The target is a peptidyl-prolyl cis-trans isomerase from Archaea, and the binder is a small designed protein.

Target sequence: MVNEGDTITVNYIGQLEDGTIFDTSLEDIAKEAGQYNPAREYSPLGFTVGAGQMIKGFDNGVIGMEIGEERTVTIPAAEAYGEYDEELVQPIEINHLKEMGIEPEVGMPLYTQHGQVTVAKMNDTHAFIDYNHHLAGKTLVFKITLVSIGQE
Starting binder sequence: RYIKDIKDESKSFLIFVKDEKKFKELDNLLKGHGLYSPKNLSKKYRKIIKKFLEKYGIKDIIFMLLN

Modelled complex:
């Protein structure tokens, strides 16, 4: 069974509380959910348990699994991507963006070290960018199947 | 070049991709990482964005340091 320190591989289906799939390791499920990414390799996810590689709730949720076991793990926001934080909606001067060659529009996608963000709103002088993770504030439900346990 | 700043974990940055096909490609490369811890996710995103900029250069991509 899975213990802290084990390197394992799992298949998973990640859902919001309403059943909306936000991520999966299974190609067929991604296609059925309209989320298939042809640039992605769909295979069991490998990680070392307790190494801080995954969100805390997922890392803890696999403890004690046996190979072939399917487990549903419900992860509150605090053990996932945290609560939504209004302080992560931050202004940038529109004139600064224009100097860089960017003409901001509400809903315009931008990219940061934390992934895709958007211009959430604007006034006459500033664009407001929402830097929250898109799963912030969400309870996540994972259906996890343990594929392998290895020490290497 | 701004590539070294992307790898510097003390730097925050903003990228605008002018070309629609290119930003959809980047968006797809950034999807599907919904299990990684926030810290490891940032490291993963930096690597993906670095490779993306190396592939396309900065002509159609605007890079802006935030700090």
């Amino acid at each position: 069974m899975v213990n802290e320190g084990d390197t394992i591989t799992v298949n998973y289906i990640g859902q919001l509380e309403d059943g909306t799939i936000f991520d999966t390791s299974l190609e067929d499920i991604a296609k059925e959910a309209g989320q298939y990414n042809p640039a992605r390799e769909y295979s069991p996810l490998g990680f070392t348990v307790g190494a801080g590689q995954m969100i805390k709730g997922f890392d803890n949720g696999v403890i004690g699994m046996e190979i072939g076991e399917e487990r549903t793990v419900t992860i509150p926001a605090a053990e996932a991507y945290g609560e939504y934080d209004e302080e992560l909606v931050q202004p940038i001067e529109i004139n600064h963006l224009k100097e860089m060659g960017i003409e901001p529009e509400v809903g315009m996608p931008l990219y940061t070290q934390h992934g895709q963000v958007t211009v959430a709103k604007m006034n006459d002088t500033h664009a407001f960018i929402d830097y929250n993770h898109h799963l912030a504030g969400k309870t996540l439900v994972f259906k996890i199947t343990l594929v392998s346990i290895g020490q290497e | 070049r701004y590539i070294k700043d992307i790898k510097d974990e003390s730097k925050s940055f903003l990228i605008f991709v002018k070309d629609e096909k290119k930003f959809k490609e980047l968006d797809n490369l950034l999807k599907g990482h919904g299990l990684y811890s926030p810290k490891n996710l940032s490291k993963k995103y930096r690597k993906i964005i670095k490779k993306f900029l190396e592939k396309y250069g900065i002509k159609d991509i605007i890079f802006m340091l935030l700090n």

Every structure and every binding effect described here is computed, and none has been measured.

The first candidate carries three substitutions: tryptophan in place of Phe13, alanine in place of Gly32 and phenylalanine in place of Leu35. In the starting design, Phe13 lies on the first strand against the target's Thr112 and Gln113, and its backbone hydrogen-bonds to Gln113. Gly32, in a loop, only comes near Tyr12, Asp23 and Arg40. Leu35, in the same loop, fills a pocket formed by Tyr12, Leu45, Met54, Phe58 and Phe142, while its backbone pairs with that of Ile55. The predicted affinity of this variant for the target is lower than that of the starting design, which remains the working design. Trp13 keeps its packing but loses the backbone hydrogen bond, Ala32 rests on Arg40, and Phe35 stays in the pocket without touching Leu45. The larger side chains may fit less comfortably, though the three effects cannot be separated.

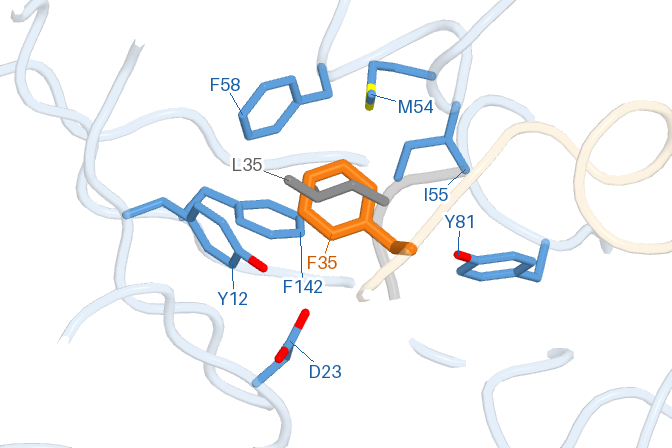
Phenylalanine in place of Leu35, with the old side chain in gray, the new one in orange and the target's Tyr12, Asp23, Met54, Ile55, Phe58, Tyr81 and Phe142 in blue. The close-ups each come from a single predicted structure, whose polar contacts are dashed; the description keeps to bonds found in a majority of the models.

The next candidate places valine at Gly34, threonine at Tyr45 and tyrosine at Ile49. The backbone of Gly34 hydrogen-bonds to the target's Asp23 and Tyr81. Tyr45, on the third helix, packs against Gln113, His114 and Gly115, and Ile49, one turn further along, is only marginally close to Thr112. Scoring suggests much poorer binding to the target, and the working design stands. The model finds no reliable placement for this variant, so there are no new contacts to interpret. One possible factor is that valine adds bulk where glycine has no side chain at all, but any of the three substitutions could be responsible.

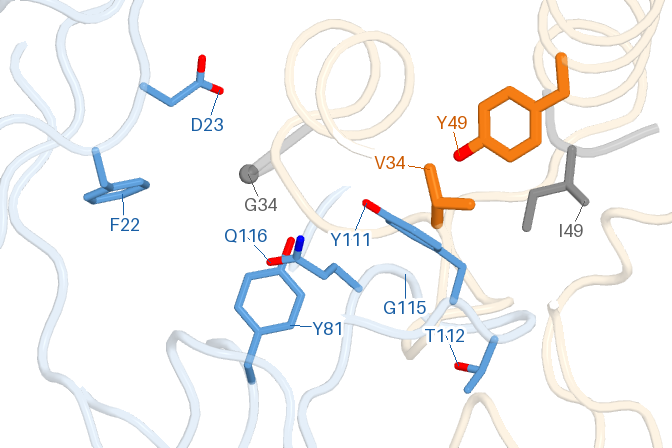
Valine in place of Gly34 and tyrosine in place of Ile49, with the variant laid onto the earlier design's pose, near the target's Phe22, Asp23, Tyr81, Tyr111, Thr112, Gly115 and Gln116.

A single substitution follows: asparagine in place of Arg46, a third-helix residue whose long side chain lies along the target's Gln113. Engineered into the working design, it is predicted to loosen binding to the target severely, and it is not kept. Asn46 hardly reaches Gln113, and hydrogen bonds disappear elsewhere, from Ser12 to Gln113, from the backbone of Phe23 to Tyr111 and from Asp27 to Gln116. Asparagine is shorter and uncharged, so the likely cause is lost reach, with the neighboring contacts loosening as well.

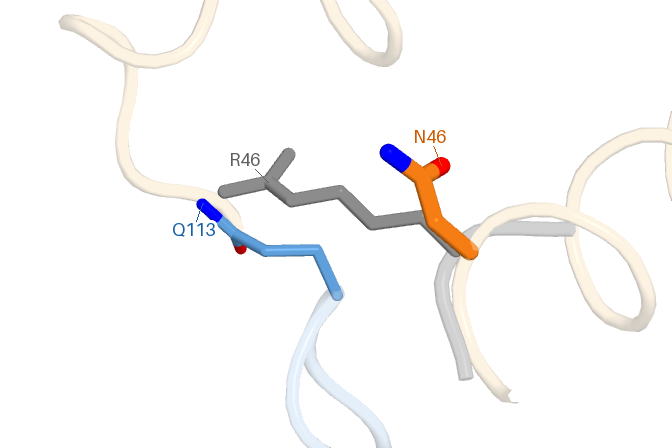
Asparagine in place of Arg46, beside the target's Gln113.

Three adjacent positions change together in the next candidate: arginine replaces Tyr36, glycine replaces Ser37 and leucine replaces Pro38. Tyr36 packs on the target's Met54 and hydrogen-bonds to Tyr81 through its backbone. The side chain of Ser37 hydrogen-bonds to the backbone of Gly52, while its own backbone pairs with that of Gln53. Pro38, at the start of the third helix, rests on Tyr81. Per the model, the combination probably impairs recognition of the target badly, and the working design is unchanged. No dependable pose emerges. Glycine removes the serine hydroxyl and arginine brings charge to a spot where an aromatic ring met Met54; either may contribute, but the trial does not isolate them.

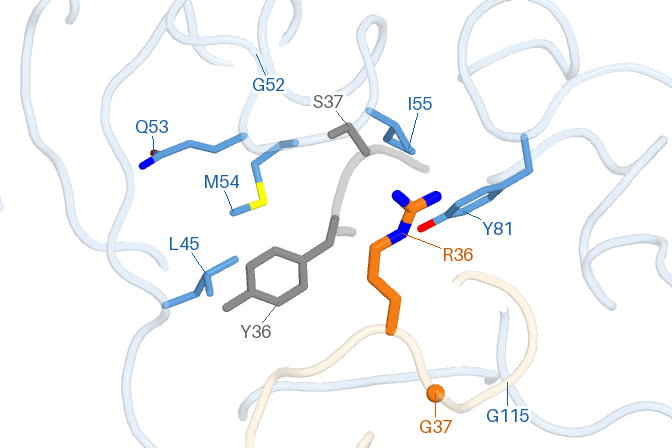
Arginine in place of Tyr36 and glycine in place of Ser37, with the variant laid onto the earlier design's pose, near the target's Leu45, Gly52, Gln53, Met54, Ile55, Tyr81 and Gly115.

Arginine in place of Ser37 tests that loop position alone, where serine makes the two hydrogen bonds just described, to Gly52 and Gln53. The substitution is predicted to make the binder bind the target worse, and the working design keeps its serine. Arg37 forms neither hydrogen bond and only skirts Ile55 and Tyr81. Asp27 and the backbone of Phe23 also lose their hydrogen bonds, to Gln116 and Tyr111 respectively. The probable reason is size: a long, charged side chain does not replace a small hydroxyl that sits close to the target's backbone.

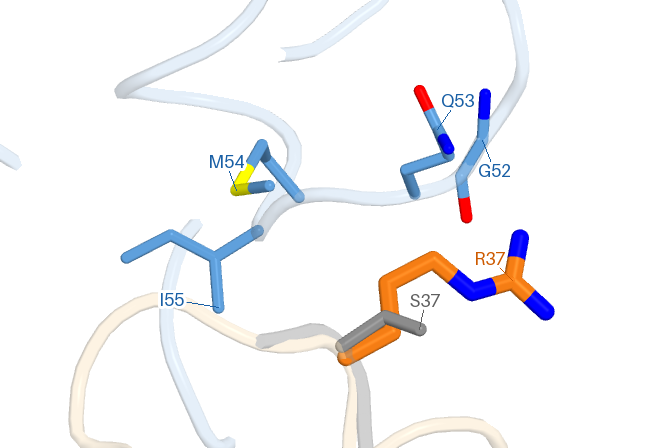
Arginine in place of Ser37, near the target's Gly52, Gln53, Met54 and Ile55.

The next candidate has isoleucine in place of Leu35, the residue that occupies the pocket of Tyr12, Leu45, Met54, Phe58 and Phe142. The variant's computed affinity for the target is far lower than that of the working design, so leucine stays. The model offers no trustworthy pose, and the contacts therefore cannot explain the result. Isoleucine is as greasy as leucine but branches nearer the backbone, which suggests that shape, and not only hydrophobicity, matters here.

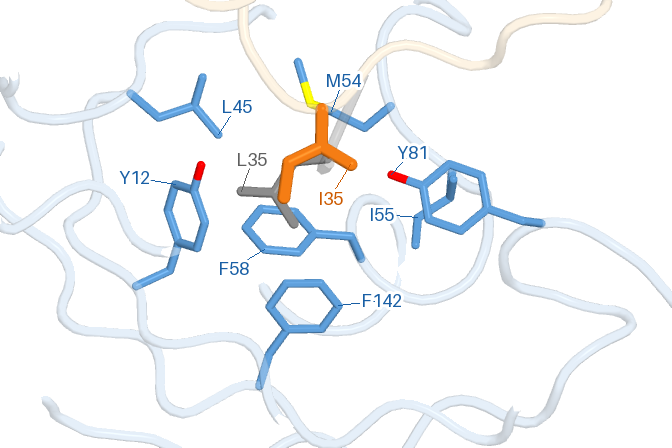
Isoleucine in place of Leu35, near the target's Tyr12, Leu45, Met54, Ile55, Phe58, Tyr81 and Phe142.

Valine then takes the place of Tyr45, whose ring covers the target's Gln113, His114 and Gly115. Scoring suggests better binding to the target, and the valine variant becomes the working design. Val45 touches the same three residues. The side chain of Ser37 gains a hydrogen bond to the backbone of Gln53, while Met64 gives up its contact with Leu97. These changes are too small to account for the gain with certainty; a compact nonpolar side chain may simply be enough for this surface.

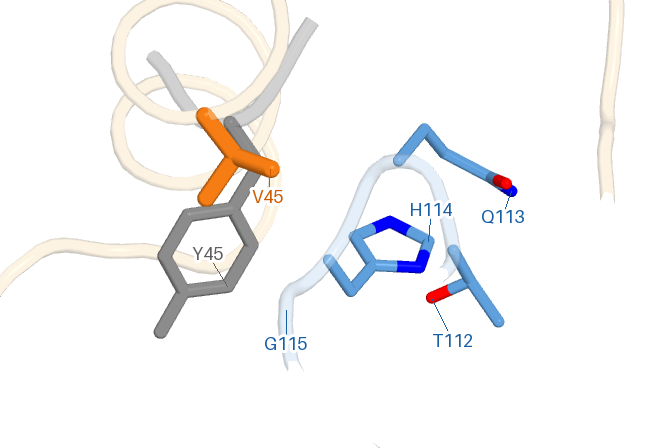
Valine in place of Tyr45, near the target's Thr112, Gln113, His114 and Gly115.

On the second strand, valine in place of Phe63 alters a residue that has only marginal contact with the target's Met100. Engineered into the working design, this substitution is predicted to loosen binding to the target, and phenylalanine is retained. Val63 is no closer to Met100 than its predecessor. The visible losses lie elsewhere, as Asp27 no longer contacts Tyr111 or Gln116. The direct contacts do not explain the result, but the lost bulk may matter within the binder itself.

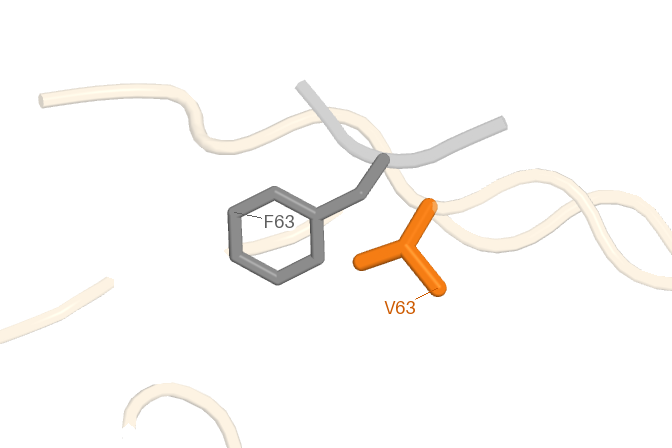
Valine in place of Phe63, where no target residue is close enough to be drawn.

Methionine in place of Phe13 returns to the first strand, where the phenylalanine ring packs on the target's Thr112 and Gln113. Per the model, the substitution probably impairs recognition of the target strongly, and the working design is unchanged. Met13 keeps the backbone hydrogen bond to Gln113 but not the packing. Lys11 and Ile15 pick up contacts nearby, while Ser12 loses its hydrogen bond to Gln113 and Val17 its packing on Tyr111. Methionine is nonpolar but not aromatic, so the flat ring is probably what is missed.

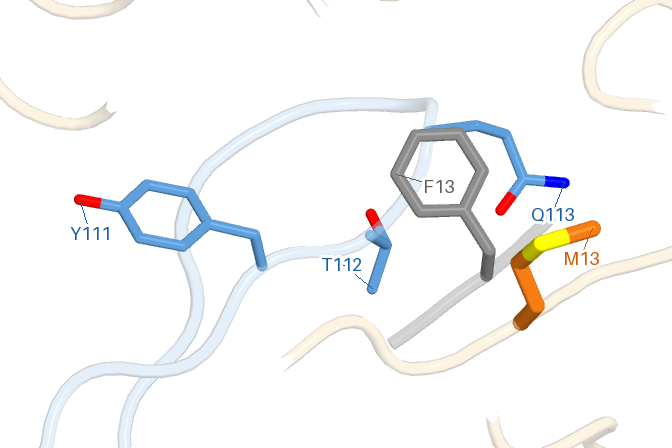
Methionine in place of Phe13, near the target's Tyr111, Thr112 and Gln113.

Position 35 is revisited with proline in place of leucine. In the working design, Leu35 fills its pocket and its backbone hydrogen-bonds to both Ile55 and Tyr81. The proline is predicted to make the binder bind the target better, and it joins Val45 in the working design. Pro35 touches all the same pocket residues, adds packing on Ile55 and keeps the backbone pairing there, though the bond to Tyr81 is gone. The backbones of Gly32 and Gly34 gain hydrogen bonds to Arg40 and Tyr12. Proline's rigid ring may help to hold the loop in a suitable shape.

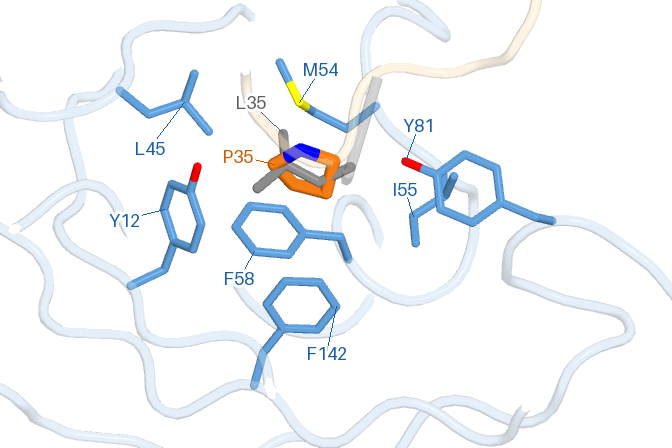
Proline in place of Leu35, near the target's Tyr12, Leu45, Met54, Ile55, Phe58, Tyr81 and Phe142.

Another triple candidate combines isoleucine in place of Leu14, aspartate in place of Leu26 and tryptophan in place of His33. Leu14 packs on the target's Leu110, Leu26 packs on Tyr111 from the second helix, and His33 sits loosely near Tyr12, Asp23, Asn37 and Arg40. The predicted affinity for the target is far lower than that of the working design, which is kept. Ile14 holds Leu110 and adds Tyr131, and Trp33 packs on Ala39 and Arg40, but Asp26 makes no lasting contact. Phe23 and Asp27 also lose their packing on Pro109 and Tyr111. A charged aspartate is a poor substitute for leucine against an aromatic ring, a plausible but unisolated cause.

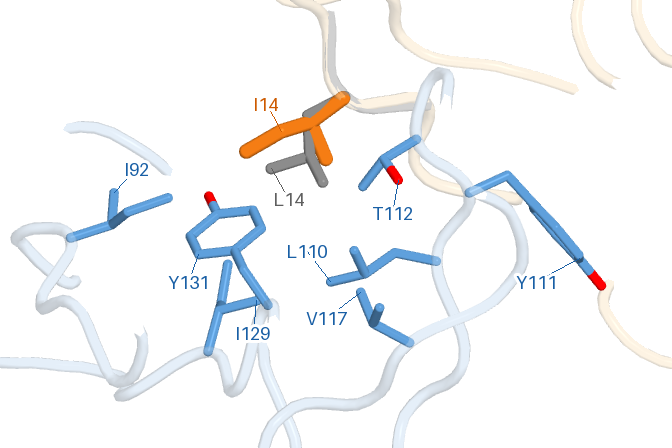
Isoleucine in place of Leu14, near the target's Ile92, Leu110, Tyr111, Thr112, Val117, Ile129 and Tyr131.

The following candidate puts valine at Leu26, asparagine at Lys31 and aspartate at Gly34. Leu26 packs on Tyr111, the backbone of Lys31 hydrogen-bonds to the target's Asn37, and that of Gly34 to Tyr12 and Asp23. Scoring suggests much poorer binding to the target, and none of the three is adopted. There is no pose firm enough to read. An aspartate at position 34 would bring negative charge close to the target's own Asp23, a likely source of repulsion, although the other two changes remain possible causes.

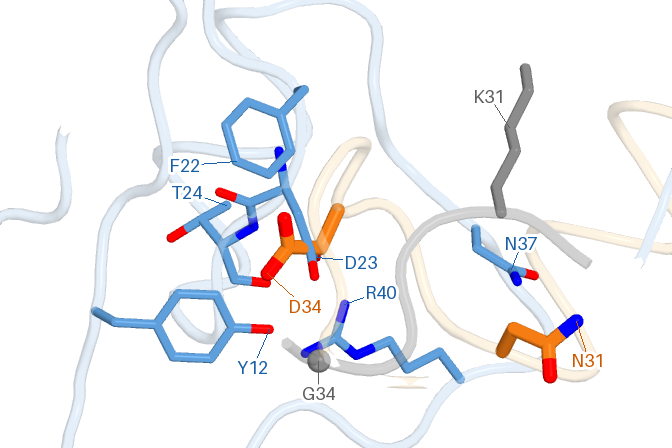
Aspartate in place of Gly34 and asparagine in place of Lys31, with the variant laid onto the earlier design's pose, near the target's Tyr12, Phe22, Asp23, Thr24, Asn37 and Arg40.

Next come aspartate in place of Phe16, methionine in place of Leu26 and valine in place of Leu66. Phe16 packs on the target's Ile102, Met108 and Leu110, Leu26 on Tyr111, and Leu66 on Tyr131. Engineered into the working design, the trio is predicted to loosen binding to the target severely, and it is set aside. The binder shifts on the target. Met26 still meets Tyr111, but Asp16 has no lasting contact and Val66 only approaches His96. Charge in place of an aromatic ring among nonpolar residues is the likeliest fault, though the trial does not prove it.

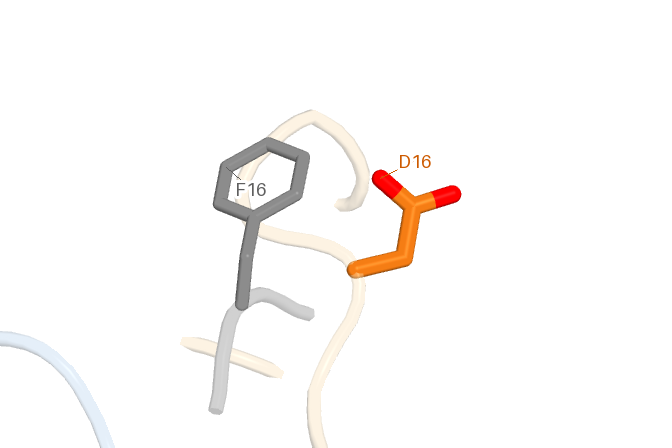
Aspartate in place of Phe16, with the old binder laid onto the new pose, where no target residue is close enough to be drawn.

The next candidate joins arginine in place of Phe23, isoleucine in place of His33 and glutamate in place of Asn40. Phe23 packs on the target's Pro109 and Tyr111 and hydrogen-bonds to Tyr111 through its backbone; His33 is a loose neighbor of the loop around Arg40; the side chain of Asn40 hydrogen-bonds to the backbone of Gly52. Per the model, the combination probably enhances recognition of the target, and all three substitutions enter the working design. Arg23 preserves every contact of Phe23, Ile33 stays loosely placed, and Glu40 packs on Gln53 instead of bonding to Gly52. Leu29 also comes to rest on Ala39. Arginine's long chain can plausibly cover the same surface as the ring, but the gain cannot be assigned to any one change.

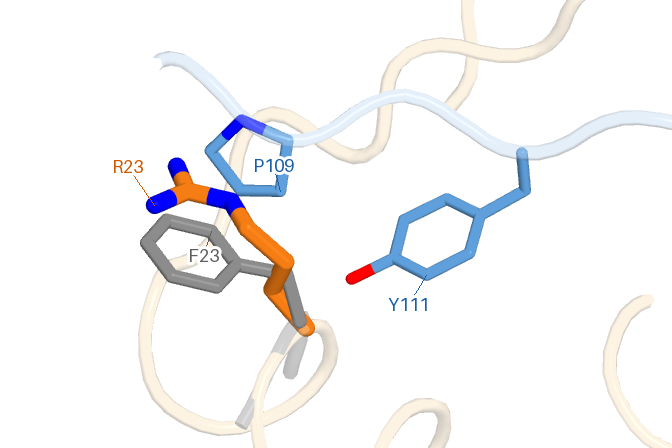
Arginine in place of Phe23, near the target's Pro109 and Tyr111.

Glutamine in place of Leu29 alters a second-helix residue that packs on Ala39 and hydrogen-bonds to Asn37 through its backbone. It is predicted to make the binder bind the target no differently, and the working design keeps leucine. Gln29 retains both contacts, and Asn28 adds packing on Pro38. The two side chains are similar in length, which probably explains why the swap is tolerated.

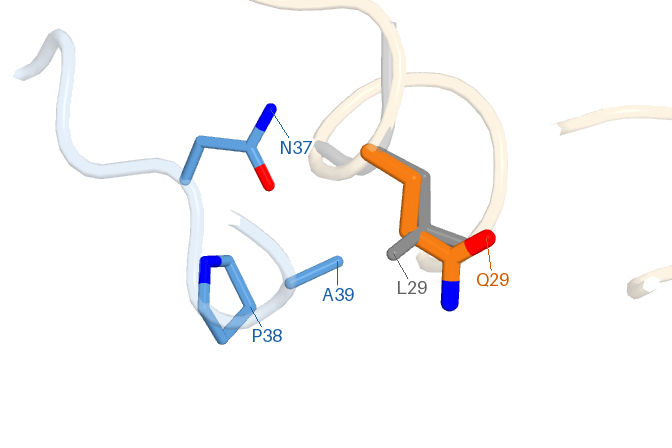
Glutamine in place of Leu29, near the target's Asn37, Pro38 and Ala39.

Three scattered substitutions follow: glutamate in place of Lys7, glycine in place of Tyr36 and isoleucine in place of Val45. Lys7 has no lasting contact with the target, Tyr36 packs on Leu45 and Met54 with a backbone hydrogen bond to Tyr81, and Val45 covers Gln113 and His114. The predicted affinity for the target is similar to that of the working design, which is left as it is. Gly36 keeps only the backbone bond, while Ile45 also reaches Gly115 and Leu41 packs on Tyr81. The larger isoleucine may offset the lost ring, but the contacts cannot settle the balance.

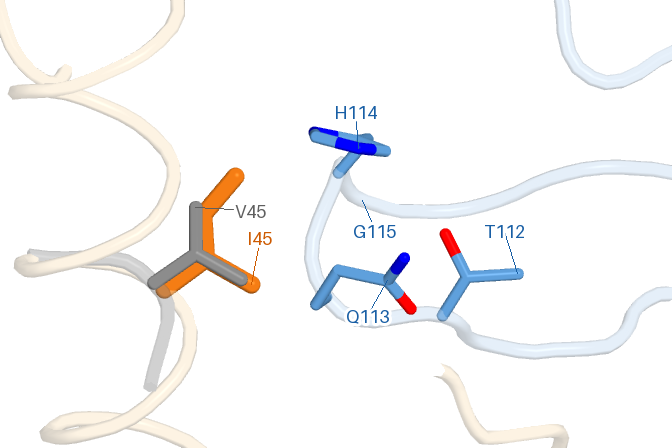
Isoleucine in place of Val45, near the target's Thr112, Gln113, His114 and Gly115.

Alanine in place of Ile15 changes a first-strand residue whose backbone pairs with that of the target's Tyr111. Scoring suggests poorer binding to the target, and isoleucine remains. Ala15 keeps the backbone pairing, so the listed contacts do not account for the loss; the missing nonpolar bulk is the probable reason.

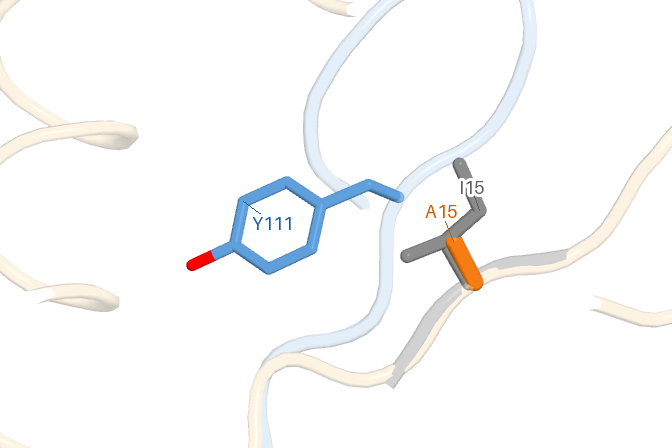
Alanine in place of Ile15, near the target's Tyr111.

The best design overall is therefore the one carrying Arg23, Ile33, Pro35, Glu40 and Val45, and it is predicted to bind far better than the starting design.

Final binder sequence: RYIKDIKDESKSFLIFVKDEKKRKELDNLLKGIGPYSPKELSKKVRKIIKKFLEKYGIKDIIFMLLN

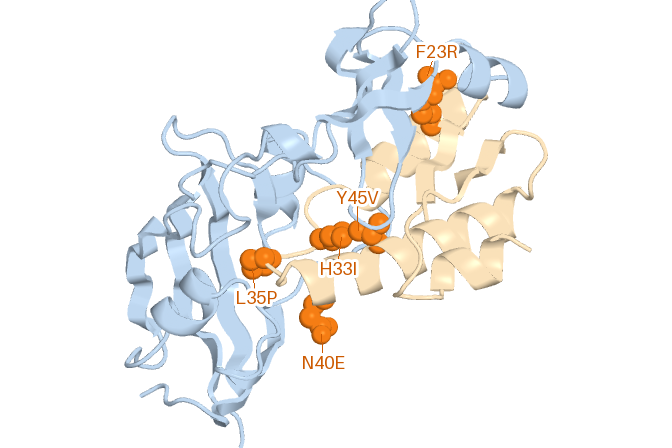
The whole final complex, with the target in pale blue, the binder in pale orange and the side chains that differ from the starting design as orange spheres.

Taken together, the predictions favor a binder that lays a nonpolar first strand along the target's Met108 to Gln113. Position 13 calls for phenylalanine: methionine alone is much worse, and tryptophan fares poorly in company. Position 15 needs more bulk than alanine, and position 16 appears to need a nonpolar ring, though aspartate was tried there only alongside other changes. Leu26 suits Tyr111, and a charge there is best avoided, with the same reservation.

The loop at positions 34 to 37 is the most exacting region. Proline is favored at 35, ahead of leucine, with isoleucine far behind. Ser37 should stay small and able to hydrogen-bond, since arginine alone weakens the predicted binding. Gly34 is best left without a side chain, although both replacements came in combinations.

On the third helix, position 45 favors compact nonpolar residues such as valine, with isoleucine apparently acceptable, and position 46 needs the reach of arginine. Positions 23 and 29 are more forgiving, accepting arginine and glutamine respectively without losing their contacts. Phe63 deserves protection even though it hardly meets the target. Ile62 and Met64, which pack near Met100, were never varied, so their importance remains an assumption.